Side-chain edits in a nanobody against a recombinase family protein

The target is a recombinase family protein from Bacilli, possibly a single domain of it, with the sequence: MIIAYARVSSTDQNVERQIEALKKHGAEKIFVEKKSGVSAIHREEFNHALSFVREGDFFMVEAIDRLGRNYGEVIQTVHTLKEKQVGLMVTSVPLLSEPIGDPL

The starting binder, a nanobody numbered sequentially along its chain, is: EVQLLESGGGLVQPGGSLRLSCAASGRTSSITDMAWFRQAPGKERELVSEILIFGTTYYADSVKGRFTISRDNSKNTLYLQMNSLKPEDTAVYYCNADYDTDEISRDYWGQGTLVTVSS

The predicted pose of the binder on its target:
Amino acid sequence: MIIAYARVSSTDQNVERQIEALKKHGAEKIFVEKKSGVSAIHREEFNHALSFVREGDFFMVEAIDRLGRNYGEVIQTVHTLKEKQVGLMVTSVPLLSEPIGDPL
Amino acid sequence: EVQLLESGGGLVQPGGSLRLSCAASGRTSSITDMAWFRQAPGKERELVSEILIFGTTYYADSVKGRFTISRDNSKNTLYLQMNSLKPEDTAVYYCNADYDTDEISRDYWGQGTLVTVSS
């Protein structure tokens, strides 16, 4: 199953277009995290998406930046996906817009 | 905690150019993504361009090829170079910054700068 995570600033026309772009790349379920002026649990939808994915699934994001705030967090996310035997897809990078994770 | 101040707007003829700046101040070390939005009279605010923390950029189809987003992290400043301006680019342009710590995930908005493209 291809599960996507998106992080958007607000509900606007760009939100719908981002969702449609992810669906075009094969996303079957999309977790959406909205930036808001109200503080909430840090990356709540991101953590839900990571908990949702299982062995044989693919985790899709538009850019590496969605996986973490720095290289350390990105590496940790990739490691978590590898431990769960979940593939990674990054649609903004042509070589990574196809499923990857085996043999990662 | 973060303040954003746009500048560089003004009146320009079709085909002209403008460069917008957005200076960030306050607790800027936790700023991640930055973006430009615009709102024309009677329309909804729309995303113009976005630059992510690792440098990935996005452009709305209506500005692709004419606008260039960039950021200077040493100055905490976001830029939008606008070339080949058209009357439909007339809007208030807003700076947006995503702020993300272990405890807080929110965004901040500037007050906007007016761009008018008219003969």
């Amino acid at each position: 199953m291809i599960i996507a995570y998106a992080r958007v600033s607000s509900t606007d026309q760009n939100v719908e277009r981002q969702i449609e772009a992810l669906k075009k790349h094969g996303a079957e379920k999309i977790f959406v995290e909205k930036k808001s002026g109200v503080s909430a649990i840090h990356r709540e939808e991101f953590n839900h998406a990571l908990s949702f994915v299982r062995e044989g699934d693919f985790f899709m994001v538009e850019a590496i930046d969605r996986l973490g705030r720095n290289y350390g967090e990105v590496i940790q996310t990739v490691h978590t996906l590898k431990e769960k035997q979940v593939g990674l897809m990054v649609t903004s990078v042509p070589l990574l817009s196809e499923p990857i994770g085996d043999p990662l | 905690e973060v303040q954003l101040l746009e500048s560089g707007g003004g009146l320009v003829q079709p085909g002209g150019s403008l460069r917008l700046s957005c200076a960030a101040s306050g607790r800027t070390s936790s700023i991640t993504d930055m973006a430009w939005f615009r709102q024309a009279p009677g329309k909804e605010r729309e995303l113009v361009s976005e630059i992510l923390i690792f440098g990935t950029t996005y452009y709305a189809d209506s500005v692709k090829g004419r606008f260039t987003i960039s950021r200077d992290n040493s100055k905490n400043t976001l830029y939008l170079q606008m070339n080949s301006l058209k009357p439909e680019d007339t809007a208030v342009y807003y700076c947006n910054a995503d702020y993300d710590t272990d405890e807080i995930s929110r965004d901040y908005w500037g007050q906007g700068t007016l761009v008018t493209v008219s003969s």

All structures and binding changes described here are computed predictions rather than laboratory measurements.

With T56F and D107T, the first mutant appears in the model to bind just as tightly as the starting design. In CDR2, F56 extends the packing of T56 from the target's A63 to E62 and S92. In CDR3, T107 keeps the backbone pairing of D107 with the target's S36, and adds a hydrogen bond to that backbone and packing against K35. These extra contacts bring no net gain, and the starting design remains the baseline, the best design so far.

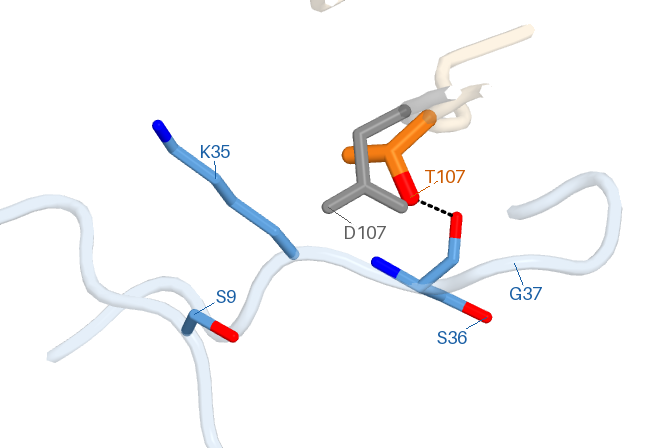
D107T is shown near the target's K35, S36 and G37, with the old side chain in gray, the new one in orange and target residues in blue. Each close-up shows one of several predicted models, with close polar atoms joined by dashes; the text goes by what most predictions agree on, which may be fewer bonds.

With S105H in CDR3, the binder is expected to bind about as tightly as the baseline. The serine hydrogen-bonds to the target's R7, whereas the histidine rests against R7 and K35. Nearby, the salt bridge to the target's K35 passes from the binder's E50 to its D98. The exchanges seem to balance, and the edit is not retained.

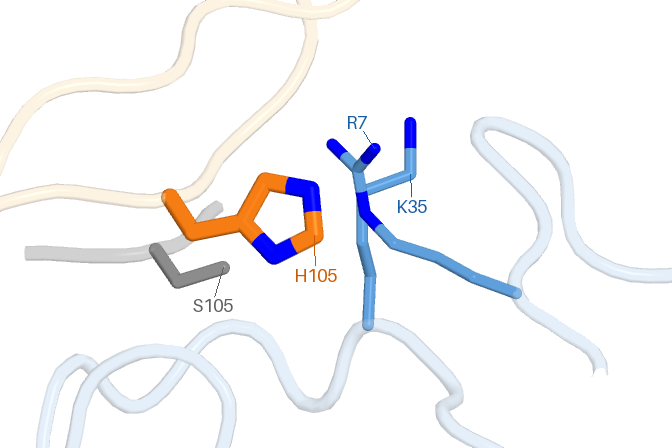
S105H is shown with the target's R7 and K35.

The CDR2 mutant carrying L52N and I53T is predicted to be a weaker binder than the baseline. Both original side chains lie against the target's D65, and I53 also forms a backbone hydrogen bond with it. The mutant cannot be placed reliably, so its contacts are unknown. Replacing two hydrophobic residues with small polar ones may remove useful packing, although their effects cannot be separated here. Both edits are discarded.

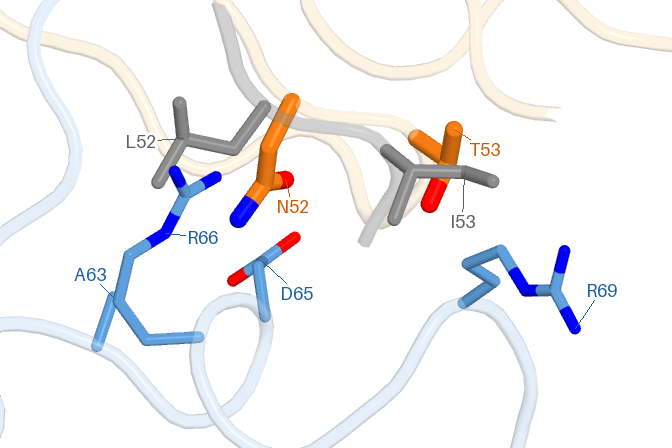
L52N and I53T are laid onto the baseline pose near the target's D65, R66 and R69.

For F54W with D98G, predicted affinity falls far below the baseline, and no dependable complex emerges. F54 in CDR2 normally sits among the target's I64, D65, N70, Y71 and V74, while D98 in CDR3 forms a salt bridge with the target's R7 and touches K35. Tryptophan may be too bulky for the first site, and glycine removes the charge from the second. Either could account for the loss, and neither is kept.

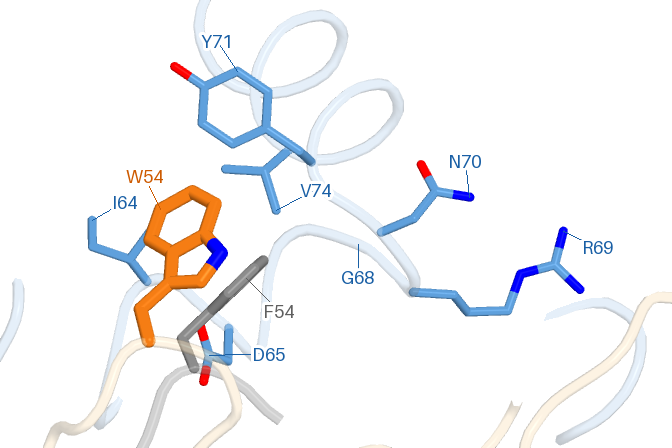
F54W is shown among the target's I64, D65, N70, Y71 and V74.

If the binder carries L52N alone, it is predicted to bind much less strongly, again without a reliable pose. Asparagine is close to leucine in size but offers less nonpolar surface, which suggests that the packing against the target's D65 matters. This edit suffices to cause a loss, though the contacts do not explain why it fares worse without I53T. The baseline stands.

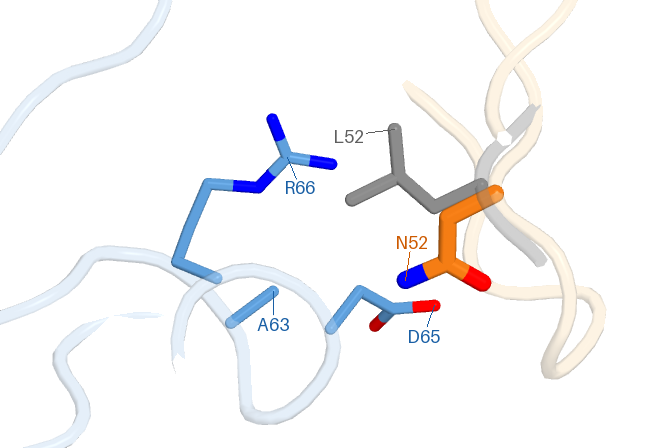
L52N is laid onto the baseline pose beside the target's A63, D65 and R66.

In the presence of L52Y and I53V, predicted binding is enhanced. Where leucine packed only against the target's D65, tyrosine spans E62, A63, D65 and R66 and hydrogen-bonds to E62. V53 preserves the isoleucine's contacts with D65, while the binder's E50 loses its salt bridge to the target's K35. A broad ring with a polar tip plausibly suits this charged surface, but the gain belongs to the pair of edits. This mutant becomes the baseline.

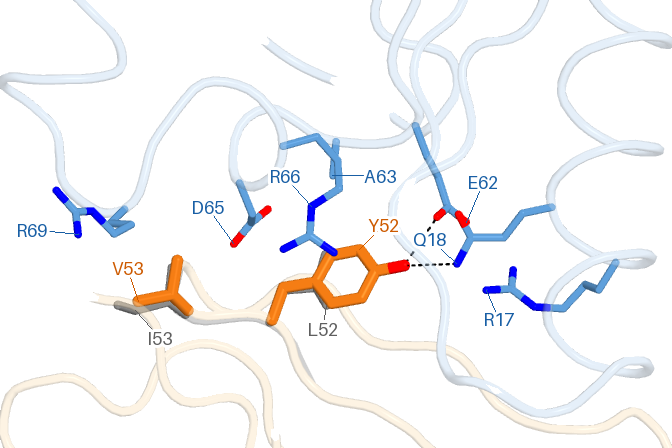
L52Y and I53V are shown with the target's E62, A63, D65, R66 and R69.

With Y52N and D107S, the binder appears to bind far less tightly, and the prediction settles on no clear arrangement. Asparagine removes the ring that covered the target's E62, A63, D65 and R66. Serine replaces an aspartate hydrogen-bonded to the backbone of the target's S36 and G37. The earlier result with asparagine makes position 52 the likelier cause, without clearing D107S. Neither edit is carried forward.

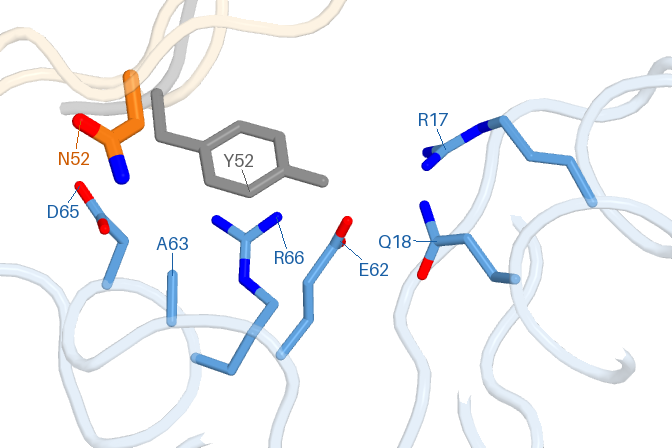
Y52N is laid onto the baseline pose near the target's E62, A63, D65 and R66.

With Y52K, the binder is expected to bind much less tightly, and its placement is uncertain. Lysine could in principle pair with the target's E62 or D65, but it also brings a positive charge near R66 and lacks the flat face of tyrosine. The position seems to need packing surface more than a charge, and Y52 stays.

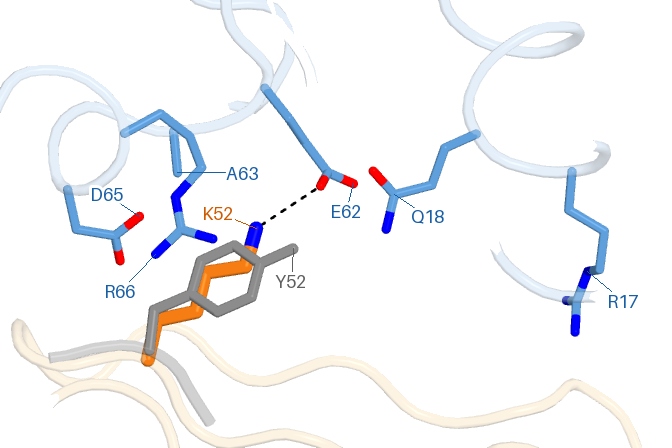
Y52K is shown with the target's E62, D65 and R66.

Compared with the baseline, F54L gives stronger predicted binding. Leucine retains the phenylalanine's packing against the target's I64, D65 and N70 and its backbone hydrogen bond to D65, while touching Y71 in place of V74. The surrounding loop adjusts: the binder's G55 takes over a backbone bond to D65 from V53, which now meets the target's R69. The salt bridge from the binder's E50 to K35 also returns. A smaller hydrophobic side chain may let CDR2 seat better, and the edit joins the baseline.

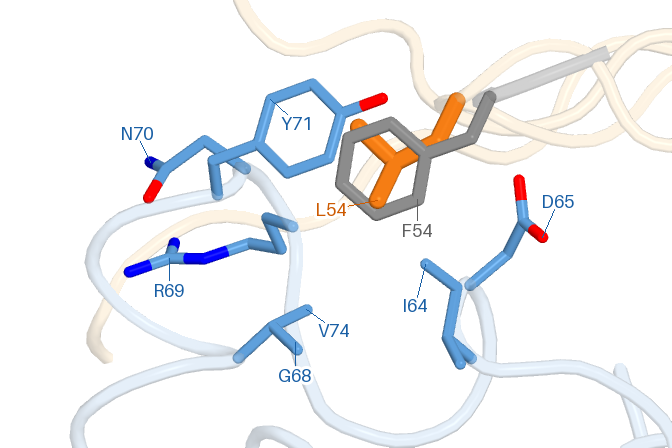
F54L is shown among the target's I64, D65, N70, Y71 and V74.

With T56H and D100Q together, predicted affinity improves over the baseline. H56 still packs against the target's A63 but hydrogen-bonds to E62, where threonine bonded to D65. In CDR3, Q100 replaces the aspartate's salt bridge to the target's R43 with a hydrogen bond, packs against R7 and H42 instead of bonding to H42, and keeps its contacts with R69. A negative charge is thus apparently dispensable at position 100, despite the basic surroundings. Neither edit can be credited alone, and both enter the baseline.

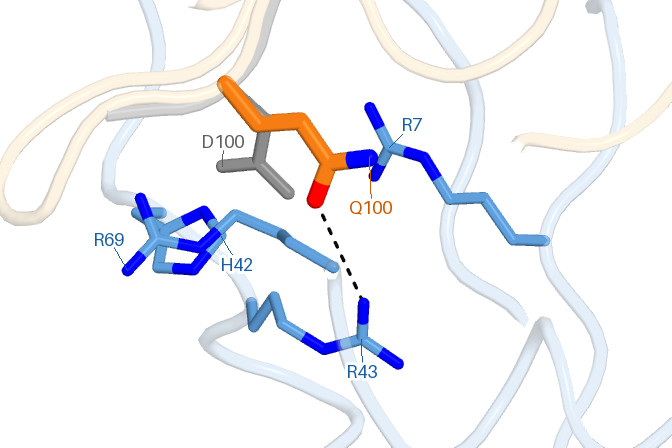
D100Q is shown with the target's R7, H42, R43 and R69.

If L54P is introduced, the binder is predicted to bind much less strongly, with no trustworthy pose. Leucine both packs among the target's I64, N70 and Y71 and hydrogen-bonds to D65 through its backbone. Proline has no amide hydrogen, reaches less far and constrains the loop, so it could disturb both interactions. L54 is retained.

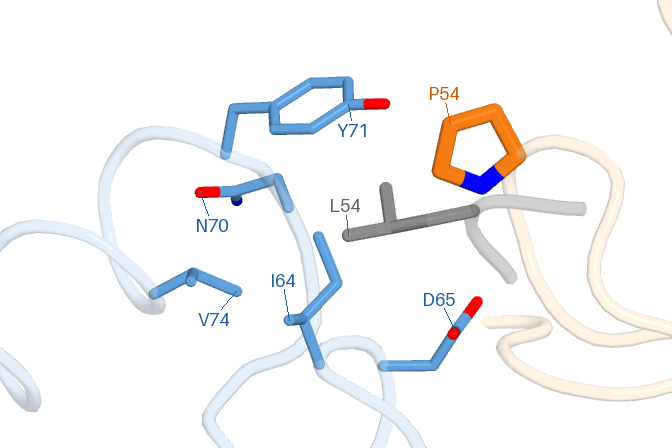
L54P is laid onto the baseline pose near the target's I64, D65, N70 and Y71.

In the presence of E50K in CDR2, modelled binding is greatly diminished. Glutamate formed a salt bridge with the target's K35, whereas lysine puts a like charge beside both K35 and R66. It finds a new partner in the target's E62, but the binder shifts, losing the bridge from its D33 to K35 and the packing of its Y52 against R66. Repulsion from this basic patch is the likely cause, and the edit is rejected.

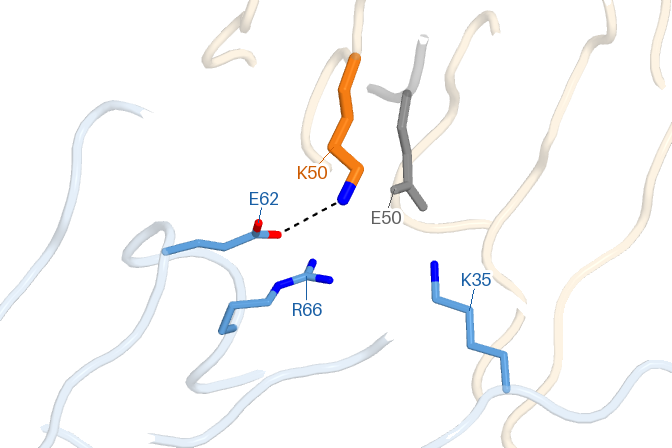
E50K is shown with the target's K35, E62 and R66.

With V53I, which restores the starting residue, the binder appears in the model to bind less tightly. Valine packs against the target's R69, but the larger isoleucine only grazes R69 and D65, and the neighboring L54 loses contact with the target's N70. The extra carbon may keep the loop from settling closely, at least in this version of CDR2. The baseline keeps valine.

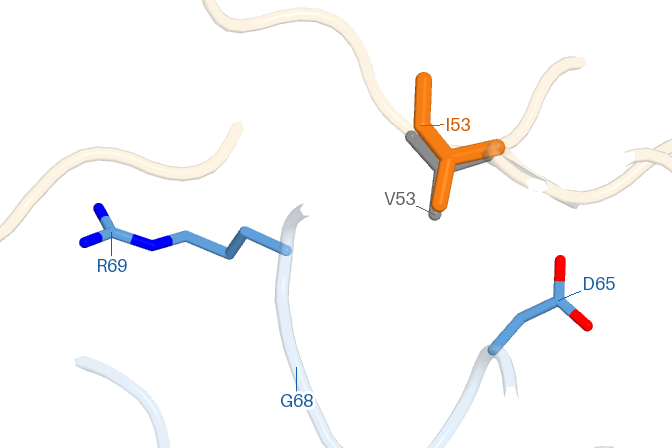
V53I is shown with the target's D65, G68 and R69.

With Y58W and S105F, the binder is expected to bind less tightly. In CDR2, tryptophan still lies against the target's R17 but lacks the tyrosine's hydrogen bond to it. S105, which by now hydrogen-bonds to the target's A40 and H42, gives way to a phenylalanine that packs against the target's R7, E33, K34 and K35 and pairs with the S36 backbone. The binder's D33 and E50 both lose their bridges to K35, although its D98 gains one. The added packing seems not to repay the lost polar contacts, and this pair of edits is dropped.

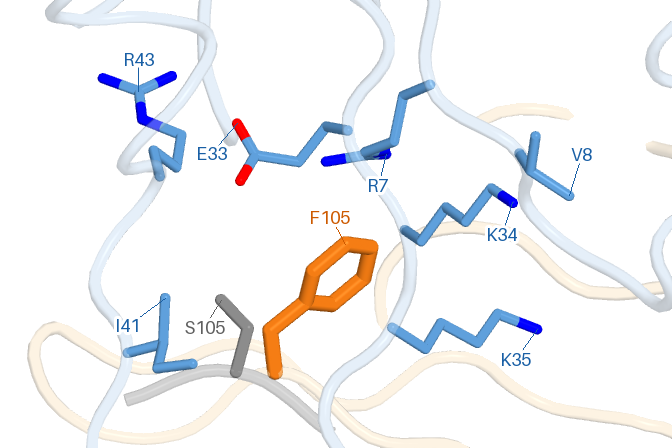
S105F is shown near the target's R7, E33, K34 and K35.

Against the baseline, D107T on its own yields stronger predicted binding. Threonine preserves the aspartate's contact with the target's K35 and its hydrogen bonds to the S36 and G37 backbone, then adds packing against S36 and another bond to its backbone. A short, branched side chain with a hydroxyl appears well suited to this strand edge. The same edit brought no net gain in the first mutant, perhaps because of T56F or the different background. It is now adopted into the baseline.

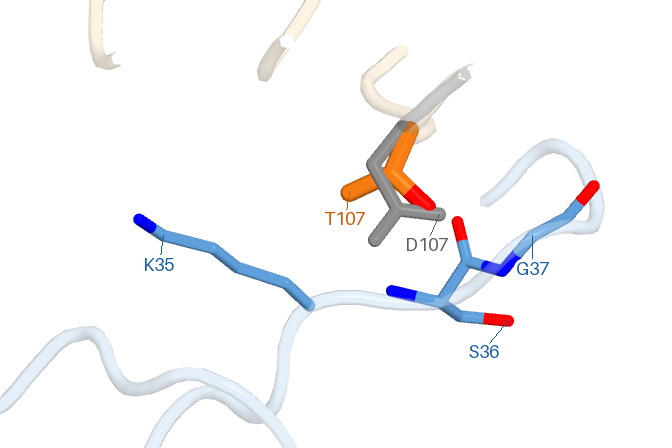
D107T is shown with the target's K35, S36 and G37.

For D98R, predicted affinity drops sharply from the baseline, and the binder has no well-defined position. Aspartate pairs with the target's R7 and lies against K35, so arginine would place a long, positive side chain beside two others. Together with the earlier mutant containing D98G, this suggests a need for an acid here. D98 is kept.

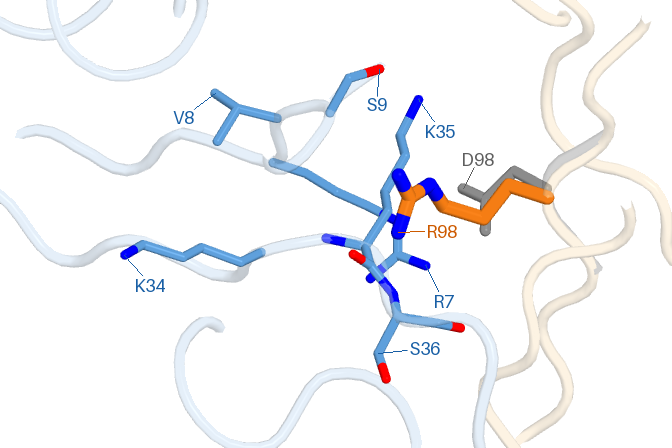
D98R is laid onto the baseline pose near the target's R7, K35 and S36.

If the binder is given L54R, it is predicted to bind far less strongly, and no convincing complex forms. Arginine would push a long, charged group into the partly hydrophobic site that leucine occupies among the target's I64, D65, N70 and Y71. The nearby acid D65 apparently offers too little compensation, and the baseline is unchanged.

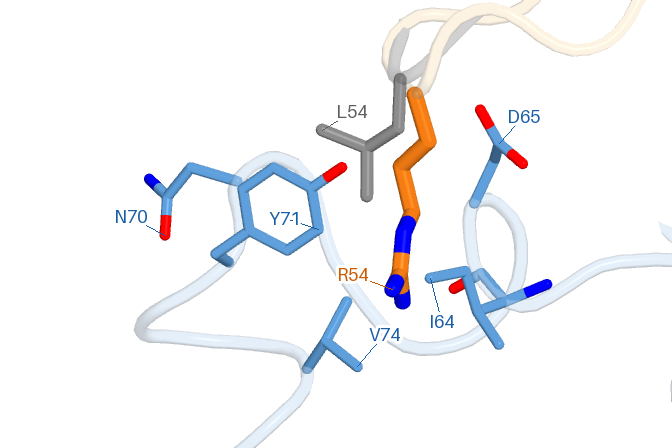
L54R is laid onto the baseline pose among the target's I64, D65, N70 and Y71.

The best design overall carries L52Y, I53V, F54L, T56H, D100Q and D107T. It is predicted to bind far more strongly than the starting nanobody, with a confidently modelled interface. Its sequence is: EVQLLESGGGLVQPGGSLRLSCAASGRTSSITDMAWFRQAPGKERELVSEIYVLGHTYYADSVKGRFTISRDNSKNTLYLQMNSLKPEDTAVYYCNADYQTDEISRTYWGQGTLVTVSS

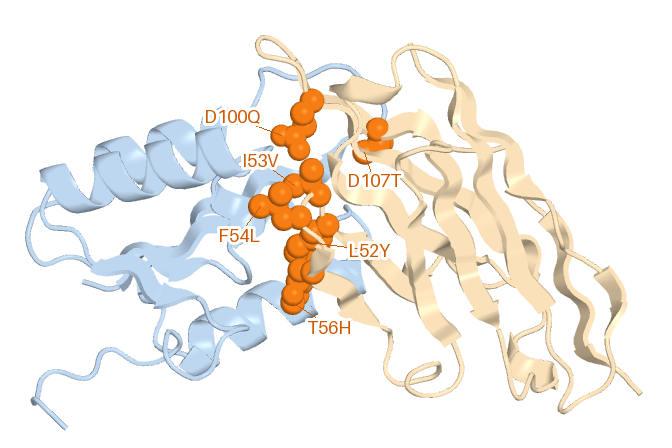
The final complex is shown with the target in pale blue, the binder in pale orange and the side chains that differ from the start as orange spheres.

The predictions favor a binder whose CDR2 fits closely around the target's D65. This means a broad side chain at position 52, such as tyrosine reaching E62, a compact valine at 53, and a medium-sized hydrophobic residue at 54, with leucine the best of those tried. They also favor acids facing the target's basic R7, K35 and R66, supplied by the binder's D33, E50 and D98, and threonine at 107 against the target's S36 and G37. H56 and Q100 are supported only as a pair, and the binder's Y58 and S105 supply hydrogen bonds that probably merit keeping. The edits to avoid are positive charges at 50, 52, 54 or 98, asparagine at 52 and proline at 54. Larger aromatics at 54, 56, 58 and 105 bring no predicted benefit in the combinations tried, even where they add contacts.